User: Which surface of Halobacteriales elongation factor 1-beta does this antibody Fv cover?

Target: MQAQRTPTVTATAEVEIRVPRDGDALERDAETVLERLDAVDRAEVDGLTGVTPTLNDLQVGANVRLTLRLDGAGDPAAATREALADGFGVREVSVVEVRDPA

Starting design: VH: QVQLVQSGGGLVQPGGSLRVSCAASGFILNYYVMDWVRQAPGKGFEWVGRSQPYFKNPTTEYAASVRGRFTISRHTSEDLLYLELNTVKTEDTAVYFCARDVVIFRRKSRDITVSDIWGQGTMVTVSS VL: DIQMTQSPSSVSASVGDRVIITCRASQGIESNLAWYQQKPGRAPRLLIYDASRLLSGVPSRFSGRGSGTEFTLTINSLQPEDFATYYCQQDYELPWTFGGGTKVEIK

Predicted starting complex, target first:
Amino acid sequence: MQAQRTPTVTATAEVEIRVPRDGDALERDAETVLERLDAVDRAEVDGLTGVTPTLNDLQVGANVRLTLRLDGAGDPAAATREALADGFGVREVSVVEVRDPA
Amino acid sequence: QVQLVQSGGGLVQPGGSLRVSCAASGFILNYYVMDWVRQAPGKGFEWVGRSQPYFKNPTTEYAASVRGRFTISRHTSEDLLYLELNTVKTEDTAVYFCARDVVIFRRKSRDITVSDIWGQGTMVTVSS
Amino acid sequence: DIQMTQSPSSVSASVGDRVIITCRASQGIESNLAWYQQKPGRAPRLLIYDASRLLSGVPSRFSGRGSGTEFTLTINSLQPEDFATYYCQQDYELPWTFGGGTKVEIK
């Protein structure tokens, strides 16, 4: 039996993510939060854009490179934005760009 | 244990200089907005200045009473915050505290903040 | 700058008494007011933020009220460990400004 593959999308985005207070592993914690989202296969943080400490967590801004599985219907950038914005721990999503397949 | 440990200070003559240090323990200093606040003997508190973390355009702000004479700086790899007092006056005599800010909740127009951790204070005495 | 006027400057009270401390701002600051406790030779300790919210670990006998220009800190059943000086602070804008303090003394 041959399984149907969901199309893979490569995208970049600016995101703001809630991570636990740990002190030393912000990029890794942010990648973990993003990789727990159903649509996200892989997340890489290219750079932190900001950190906002709260009483309970850190709200981390980051430029990210993502590999996603999307339904393929409609605009890939909009689908990427929706998949991220609905995600647990994702506070804000902006500047979504879908990359050309290599 | 999360804390701020201060060092430096002491006696200085009017017109002189000295540096007060504030070391973060148990957290990364450069994630936080930091403030310096002073308390003259037997008196209340006066805000001295603020240091923003470095992630964007790090900025410092100073109270009018110290602007041009005091400098706030950070040593990023060592989690150290400094206050350099230059051209000091007798009215600069006080205990100097560093304080860490956190956001309680974020709003579109501005964040609501508190100073949740304070250093133990460093006495600076300006006397001829 | 926003002036913070705090009263009374001192109060003597017995264990079990109710103590009320008032803080007034020279202009509206919404709910951007914090209350601190300071014991001699120590750093101040945050008790209440956003006018009425207790910081975790602060005893429930402490409460804060107010908005705009008028604020109160209440200690409902004074305990021996509550001997301290209390300060209000506005965090509406820089420069932060503080009340002159209220020294609470145990009779």
């Amino acid at each position: 039996m041959q399984a149907q593959r969901t199309p893979t999308v490569t995208a970049t985005a600016e995101v703001e993510i809630r991570v636990p207070r740990d002190g030393d592993a912000l990029e890794r914690d942010a990648e973990t939060v993003l990789e727990r989202l159903d649509a996200v296969d892989r997340a890489e943080v290219d750079g932190l854009t900001g950190v906002t400490p709260t009483l309970n967590d850190l709200q981390v801004g980051a430029n990210v490179r993502l590999t996603l599985r999307l339904d393929g219907a409609g605009d890939p950038a909009a689908a990427t934005r929706e998949a991220l914005a609905d995600g647990f721990g994702v506070r804000e999503v902006s500047v979504v760009e879908v990359r050309d397949p290599a | 244990q999360v804390q701020l440990v201060q060092s430096g200070g002491g006696l200085v003559q009017p017109g002189g200089s000295l540096r007060v240090s504030c070391a973060a323990s148990g957290f990364i200093l450069n994630y936080y907005v930091m403030d310096w606040v002073r308390q003259a003997p037997g008196k209340g508190f006066e805000w001295v200045g603020r240091s923003q973390p470095y992630f964007k355009n790090p900025t410092t702000e100073y109270a009018a009473s110290v602007r041009g004479r005091f400098t706030i700086s950070r040593h990023t790899s060592e989690d150290l915050l400094y206050l350099e007092l230059n051209t000091v006056k007798t009215e600069d005599t006080a205990v100097y505290f560093c304080a860490r800010d956190v956001v309680i909740f974020r709003r579109k127009s501005r964040d609501i903040t508190v100073s949740d951790i304070w250093g133990q204070g460093t006495m600076v005495t300006v006397s001829s | 700058d926003i002036q913070m006027t705090q009263s009374p400057s001192s109060v003597s009270a017995s264990v079990g008494d109710r103590v009320i401390i008032t803080c007034r701002a020279s202009q509206g600051i919404e709910s951007n007011l914090a209350w601190y406790q300071q014991k001699p030779g120590r750093a101040p300790r945050l008790l209440i933020y956003d006018a009425s919210r207790l910081l975790s670990g602060v005893p429930s006998r402490f409460s804060g009220r107010g908005s705009g220009t008028e604020f109160t800190l209440t200690i409902n059943s004074l305990q021996p460990e509550d001997f301290a000086t209390y300060y209000c602070q506005q965090d509406y804008e820089l420069p932060w400004t503080f009340g002159g303090g209220t020294k609470v003394e145990i009779k």

Expert: It mainly covers the target's strand from Leu48 to Pro53 and the adjoining loop residues Thr54 and Leu55. Nearby are Glu16, Arg21, Leu26, Leu58, Gln59 and Arg91. HC and LC mark the binder's heavy and light chains, each numbered sequentially. All structures and binding outcomes here are predictions, with no measurements behind them. Each mutant is made from, and compared with, the best design so far, called the reference.

User: Is HC P58F expected to enhance or reduce affinity?

Expert: It is expected to enhance it, and this mutant becomes the reference. Neither proline nor phenylalanine at this CDR-H2 position makes lasting contact with the target, and HC Tyr31 loses its contact with target Leu58. The contacts do not explain the gain.

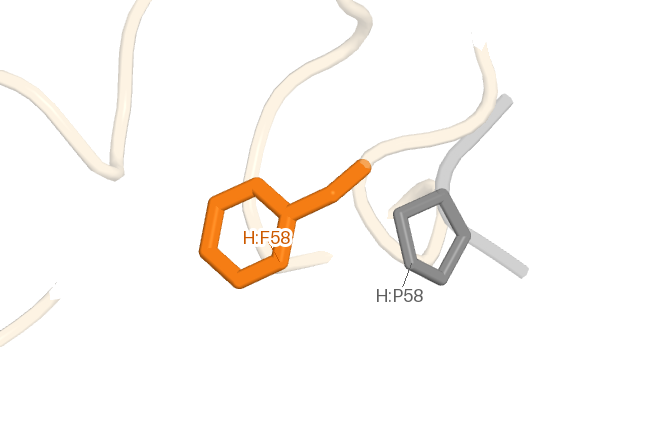
HC P58F, with the old side chain (gray) overlaid on the pose of the new (orange); target residues, blue in other close-ups, are too distant to appear. These views use one predicted model apiece and draw its polar contacts as dashes; only those that persist from model to model count as bonds in the text.

User: What is the net effect of LC Y49I on binding?

Expert: A large predicted loss. This framework tyrosine rests against target Leu55, and so does the isoleucine. Hydrophobic contact alone seems insufficient, perhaps because a flat ring fits the leucine better than a branched side chain.

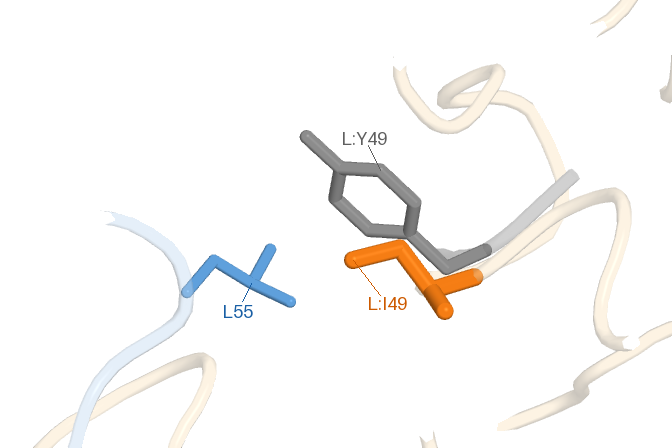
LC Y49I beside target Leu55.

User: Suppose I claim that HC R100K/R106Y binds better than the reference. Do you agree?

Expert: No, it is predicted to bind far worse. In CDR-H3, HC Arg100 sits near the similarly charged target Arg21. HC Arg106 lies against target Thr52 and Arg91, forming a salt bridge with Glu16 and a hydrogen bond to Gln59. The mutant cannot be placed reliably on the target. Losing the salt bridge may outweigh any relief of repulsion from Arg91, but neither substitution is isolated.

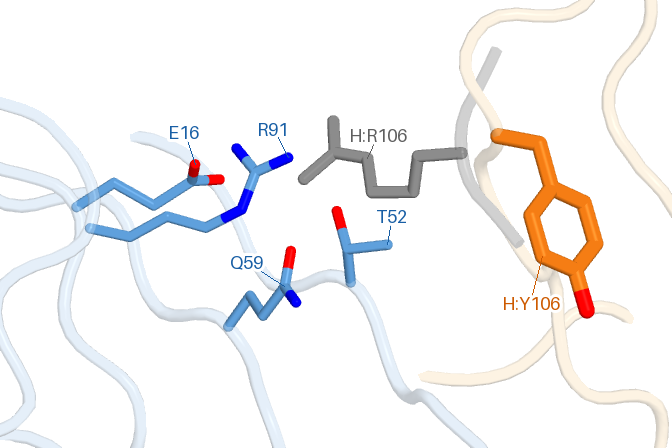
HC R106Y overlaid on the reference pose, with target Glu16, Thr52, Gln59 and Arg91.

User: Should LC Y49E raise or lower affinity?

Expert: It is expected to lower it sharply. LC Tyr49 touches target Leu55, whereas glutamate keeps no consistent contact. A charged carboxylate is probably a poor neighbor for that nonpolar side chain.

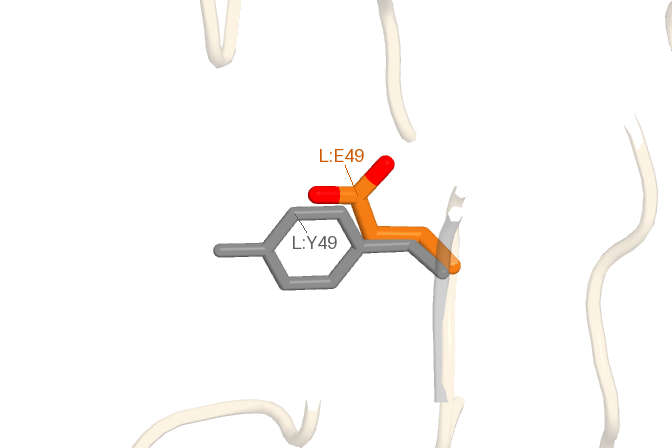
LC Y49E, with the old binder overlaid on the new pose and no target residue in range.

User: How does binding change with HC Y32F/V103P?

Expert: Predicted binding falls steeply. HC Tyr32 in CDR-H1 rests on target Pro53, while HC Val103 in CDR-H3 touches target Thr52 and makes backbone hydrogen bonds with Pro53 and Leu55. No dependable pose emerges for the mutant. Proline lacks an amide hydrogen and could disrupt that pairing, though removing the tyrosine hydroxyl may also matter.

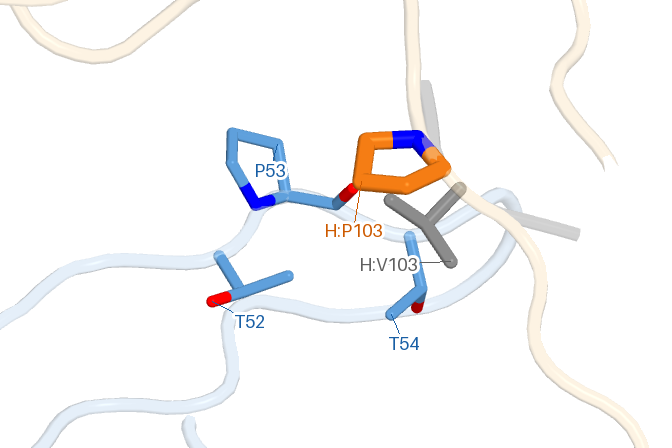
HC V103P overlaid on the reference pose, with target Thr52, Pro53 and Thr54.

User: Agree or disagree: HC N57G/D116E is a better binder than the reference?

Expert: Agree, it is predicted to bind better, and both substitutions carry forward. HC Asp116 in CDR-H3 forms a salt bridge with target Arg21. Glutamate, one methylene longer, keeps it and also reaches target Leu55. That added packing may help, although HC N57G could contribute through the shape of CDR-H2, despite making no stable contact before or after.

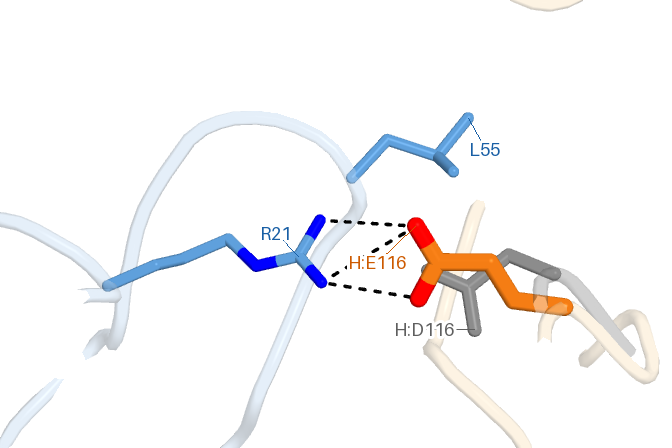
HC D116E with target Arg21 and Leu55.

User: Is HC Y31V/E116Y likely to strengthen or weaken binding?

Expert: It is expected to weaken it greatly. HC Tyr31 in CDR-H1 lies against target Leu26, in a helix, and Val51, while HC Glu116 engages target Arg21 and Leu55. The mutant's placement is uncertain. Valine has less reach and tyrosine cannot supply the negative charge, so either could be responsible.

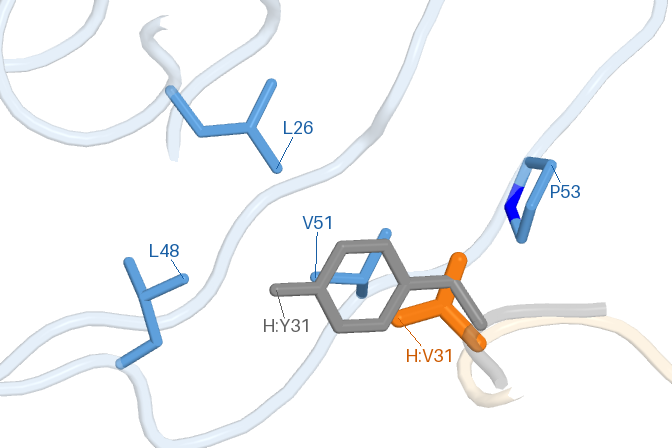
HC Y31V overlaid on the reference pose, with target Leu26, Leu48, Val51 and Pro53.

User: What is the net effect of HC Y31M alone?

Expert: A large loss in computed binding. The tyrosine's packing against target Leu26 and Val51 gives way to an unreliable pose. Methionine is hydrophobic but flexible, which suggests that this patch prefers tyrosine's rigid ring, or possibly its hydroxyl.

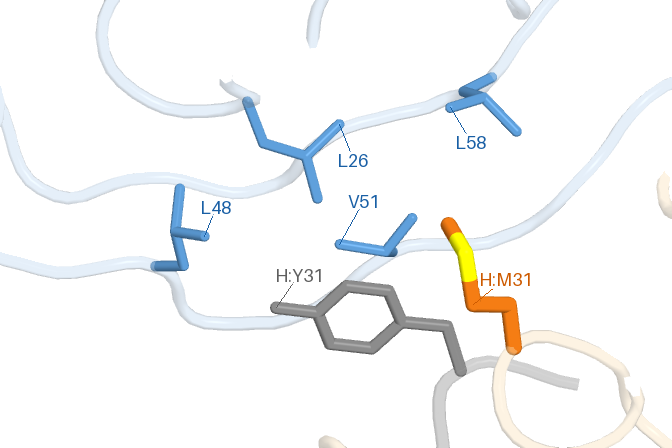
HC Y31M with target Leu26, Leu48, Val51 and Leu58.

User: Would you agree that HC Y32L outperforms the reference?

Expert: No, its modelled binding is far worse. HC Tyr32 covers target Pro53, and the leucine mutant has no well-defined pose. Aromatic rings often stack favorably on proline, an interaction leucine probably cannot replace.

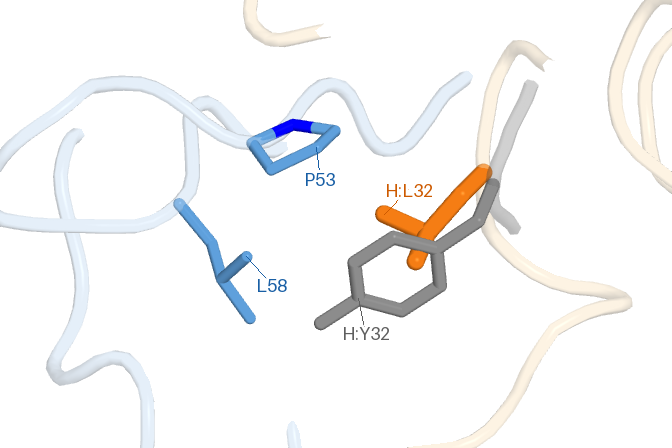
HC Y32L with target Pro53 and Leu58.

User: Is HC V102T/R106Y expected to enhance or reduce affinity?

Expert: It is expected to reduce it substantially. HC Val102 in CDR-H3 nestles against target Pro53, Thr54 and Leu55, and HC Arg106 bonds with target Glu16 and Gln59. The mutant's contacts cannot be assigned with confidence. Threonine adds polarity at a packed position and tyrosine removes a charge, but their effects cannot be separated.

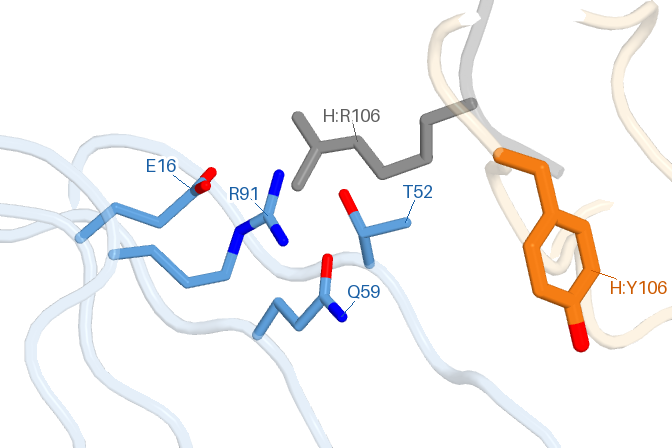
HC R106Y overlaid on the reference pose, near target Glu16, Thr52, Gln59 and Arg91.

User: What does HC F55Y/E116D do to binding overall?

Expert: It brings a large predicted loss. HC Phe55 in CDR-H2 lies along target Leu48, Thr49, Gly50 and Val51, and HC Glu116 meets target Arg21 and Leu55. The mutant has no trustworthy pose. The added hydroxyl may fit poorly against the strand, or the shorter aspartate may give up the leucine contact.

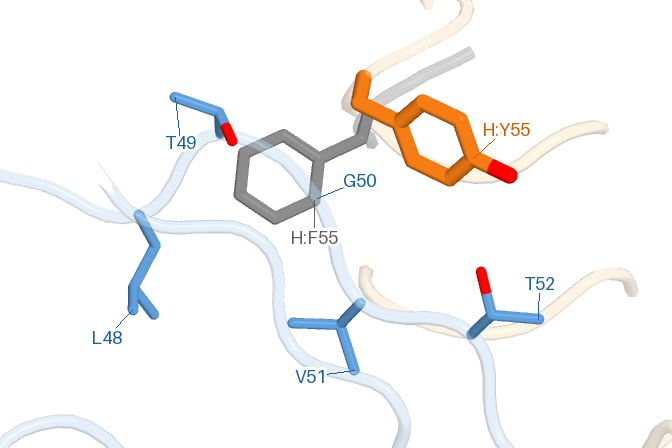
HC F55Y overlaid on the reference pose, along target Leu48 to Thr52.

User: My claim is that HC F105E/LC D91V binds better than the reference. Do you agree?

Expert: Yes, predicted binding improves, and this becomes the reference. Neither position, in CDR-H3 and CDR-L3 respectively, touches the target consistently before or after. The contacts leave the gain unexplained, and neither substitution can take sole credit.

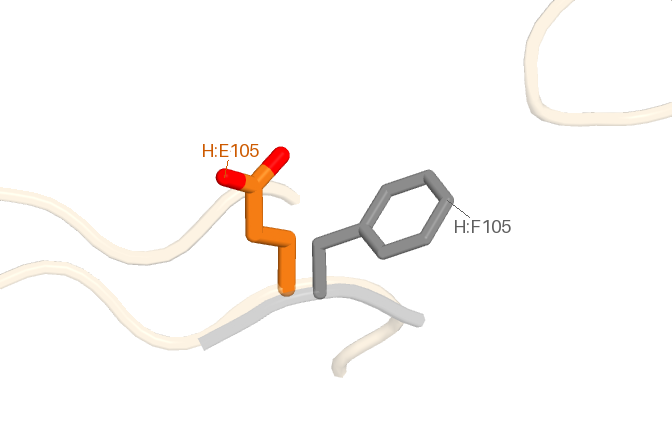
HC F105E, with no target residue near enough to draw.

User: Should HC E116D/LC Y49K raise or lower affinity?

Expert: It is predicted to lower it greatly. HC Glu116 and LC Tyr49 both touch target Leu55, and the glutamate also pairs with target Arg21. The mutant's pose is unresolved, but shortening one side chain and putting a charge on the other could leave that leucine poorly covered.

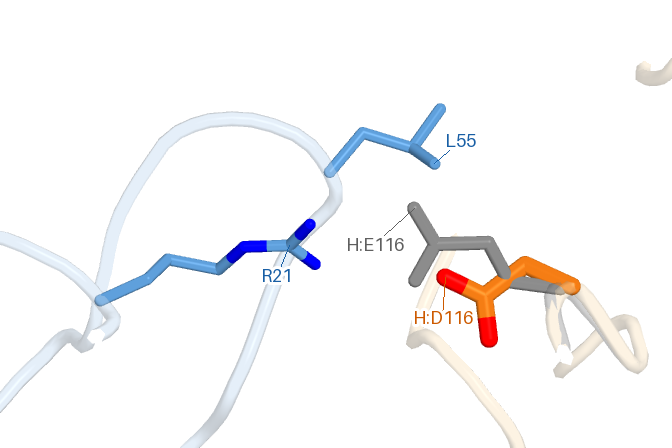
HC E116D overlaid on the reference pose, with target Arg21 and Leu55.

User: What is the net result of HC Y32Q/V102W?

Expert: A large drop in modelled binding. In the reference, HC Tyr32 meets target Pro53 and HC Val102 meets target Thr54 and Leu55; the mutant cannot be positioned reliably. Glutamine removes the ring facing the proline, and tryptophan may be too bulky for the valine's space.

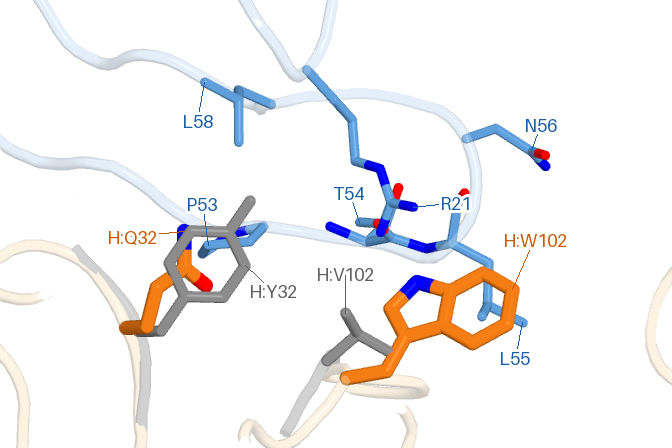
HC Y32Q/V102W overlaid on the reference pose, with target residues including Pro53, Thr54 and Leu55.

User: Agree or disagree: HC Y32A/F55K improves on the reference?

Expert: Disagree, it is predicted to bind far worse. It removes the rings covering target Pro53 and Leu48 to Val51, and no convincing pose remains. Alanine is probably too small and lysine too polar to stand in, though their shares of the loss are unknown.

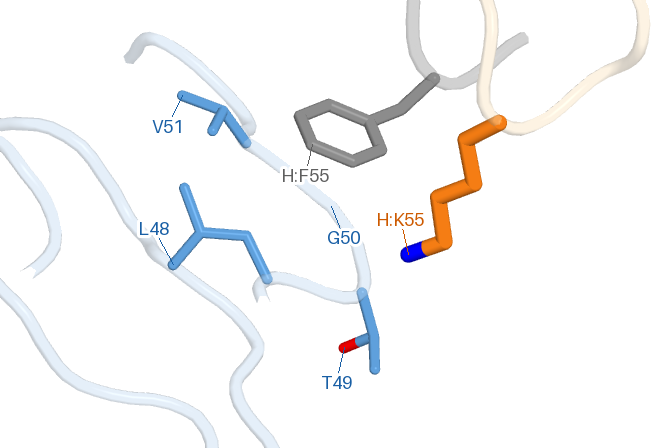
HC F55K with target Leu48, Thr49, Gly50 and Val51.

User: Is HC F55W/V102S likely to strengthen or weaken binding?

Expert: It is expected to weaken it severely. HC Trp55 keeps phenylalanine's contacts with target Gly50 and Val51 but loses Leu48 and Thr49. HC Ser102 touches target Thr54 and Leu55 as valine does, and HC Ile104 gains a contact with that leucine. The larger ring may sit less well on the strand, or serine may offer too little nonpolar surface.

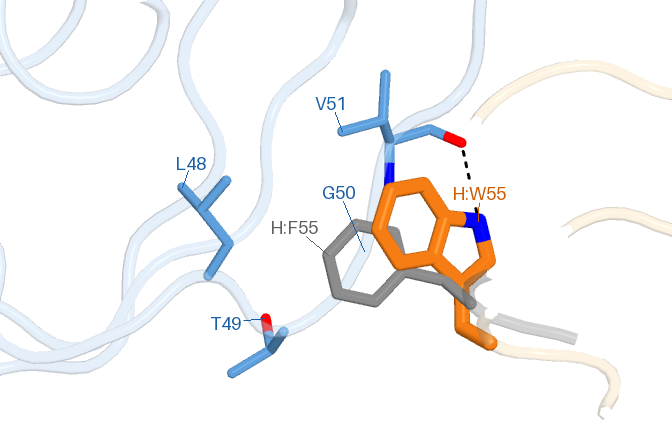
HC F55W with target Leu48, Thr49, Gly50 and Val51.

User: What is the net effect of HC V102Y/LC Y49E?

Expert: A large predicted loss of binding. Both original residues touch target Leu55, HC Val102 also touches target Thr54, and the mutant's placement is uncertain. LC Y49E alone is damaging in an earlier reference, so the result need not mean that HC Tyr102 crowds the loop.

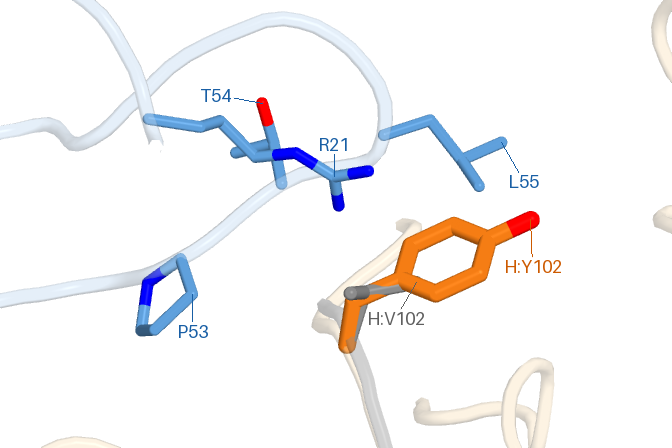
HC V102Y overlaid on the reference pose, with target Arg21, Pro53, Thr54 and Leu55.

User: Which design comes out best?

Expert: The one carrying HC N57G/P58F/F105E/D116E and LC D91V. It is predicted to bind far better than the start, with a confidently modelled interface.

Final design: VH: QVQLVQSGGGLVQPGGSLRVSCAASGFILNYYVMDWVRQAPGKGFEWVGRSQPYFKGFTTEYAASVRGRFTISRHTSEDLLYLELNTVKTEDTAVYFCARDVVIERRKSRDITVSEIWGQGTMVTVSS VL: DIQMTQSPSSVSASVGDRVIITCRASQGIESNLAWYQQKPGRAPRLLIYDASRLLSGVPSRFSGRGSGTEFTLTINSLQPEDFATYYCQQVYELPWTFGGGTKVEIK

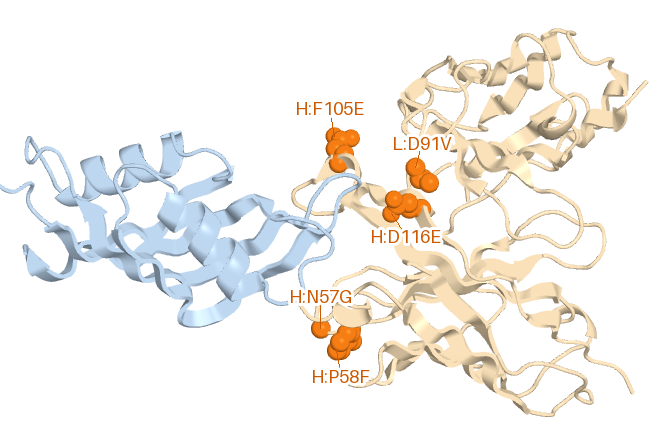
The final complex, with the target pale blue, the binder pale orange and the substituted side chains as orange spheres.

User: What does this target want from a binder?

Expert: The predictions favor aromatic rings along its strand: HC Tyr31 on target Val51 and neighboring Leu26, HC Tyr32 on Pro53, and HC Phe55 across Leu48 to Val51. They favor enclosing target Leu55 with LC Tyr49, LC Leu55, a compact HC Val102 and HC Glu116. HC Val103 supplies backbone pairing with target Pro53, while HC Arg106 and Glu116 offer long, charged side chains to target Glu16 and Arg21.

The case is clearest for the three tyrosines, where single substitutions sharply reduce predicted binding; the other preferences rest on paired substitutions or contacts alone. The predictions argue against removing or enlarging the contacting rings, making HC Val102 polar or bulky, replacing HC Val103 with proline, or giving up either salt bridge. They favor keeping this core, lengthening the acid at HC position 116 and exploring CDR positions outside direct contact.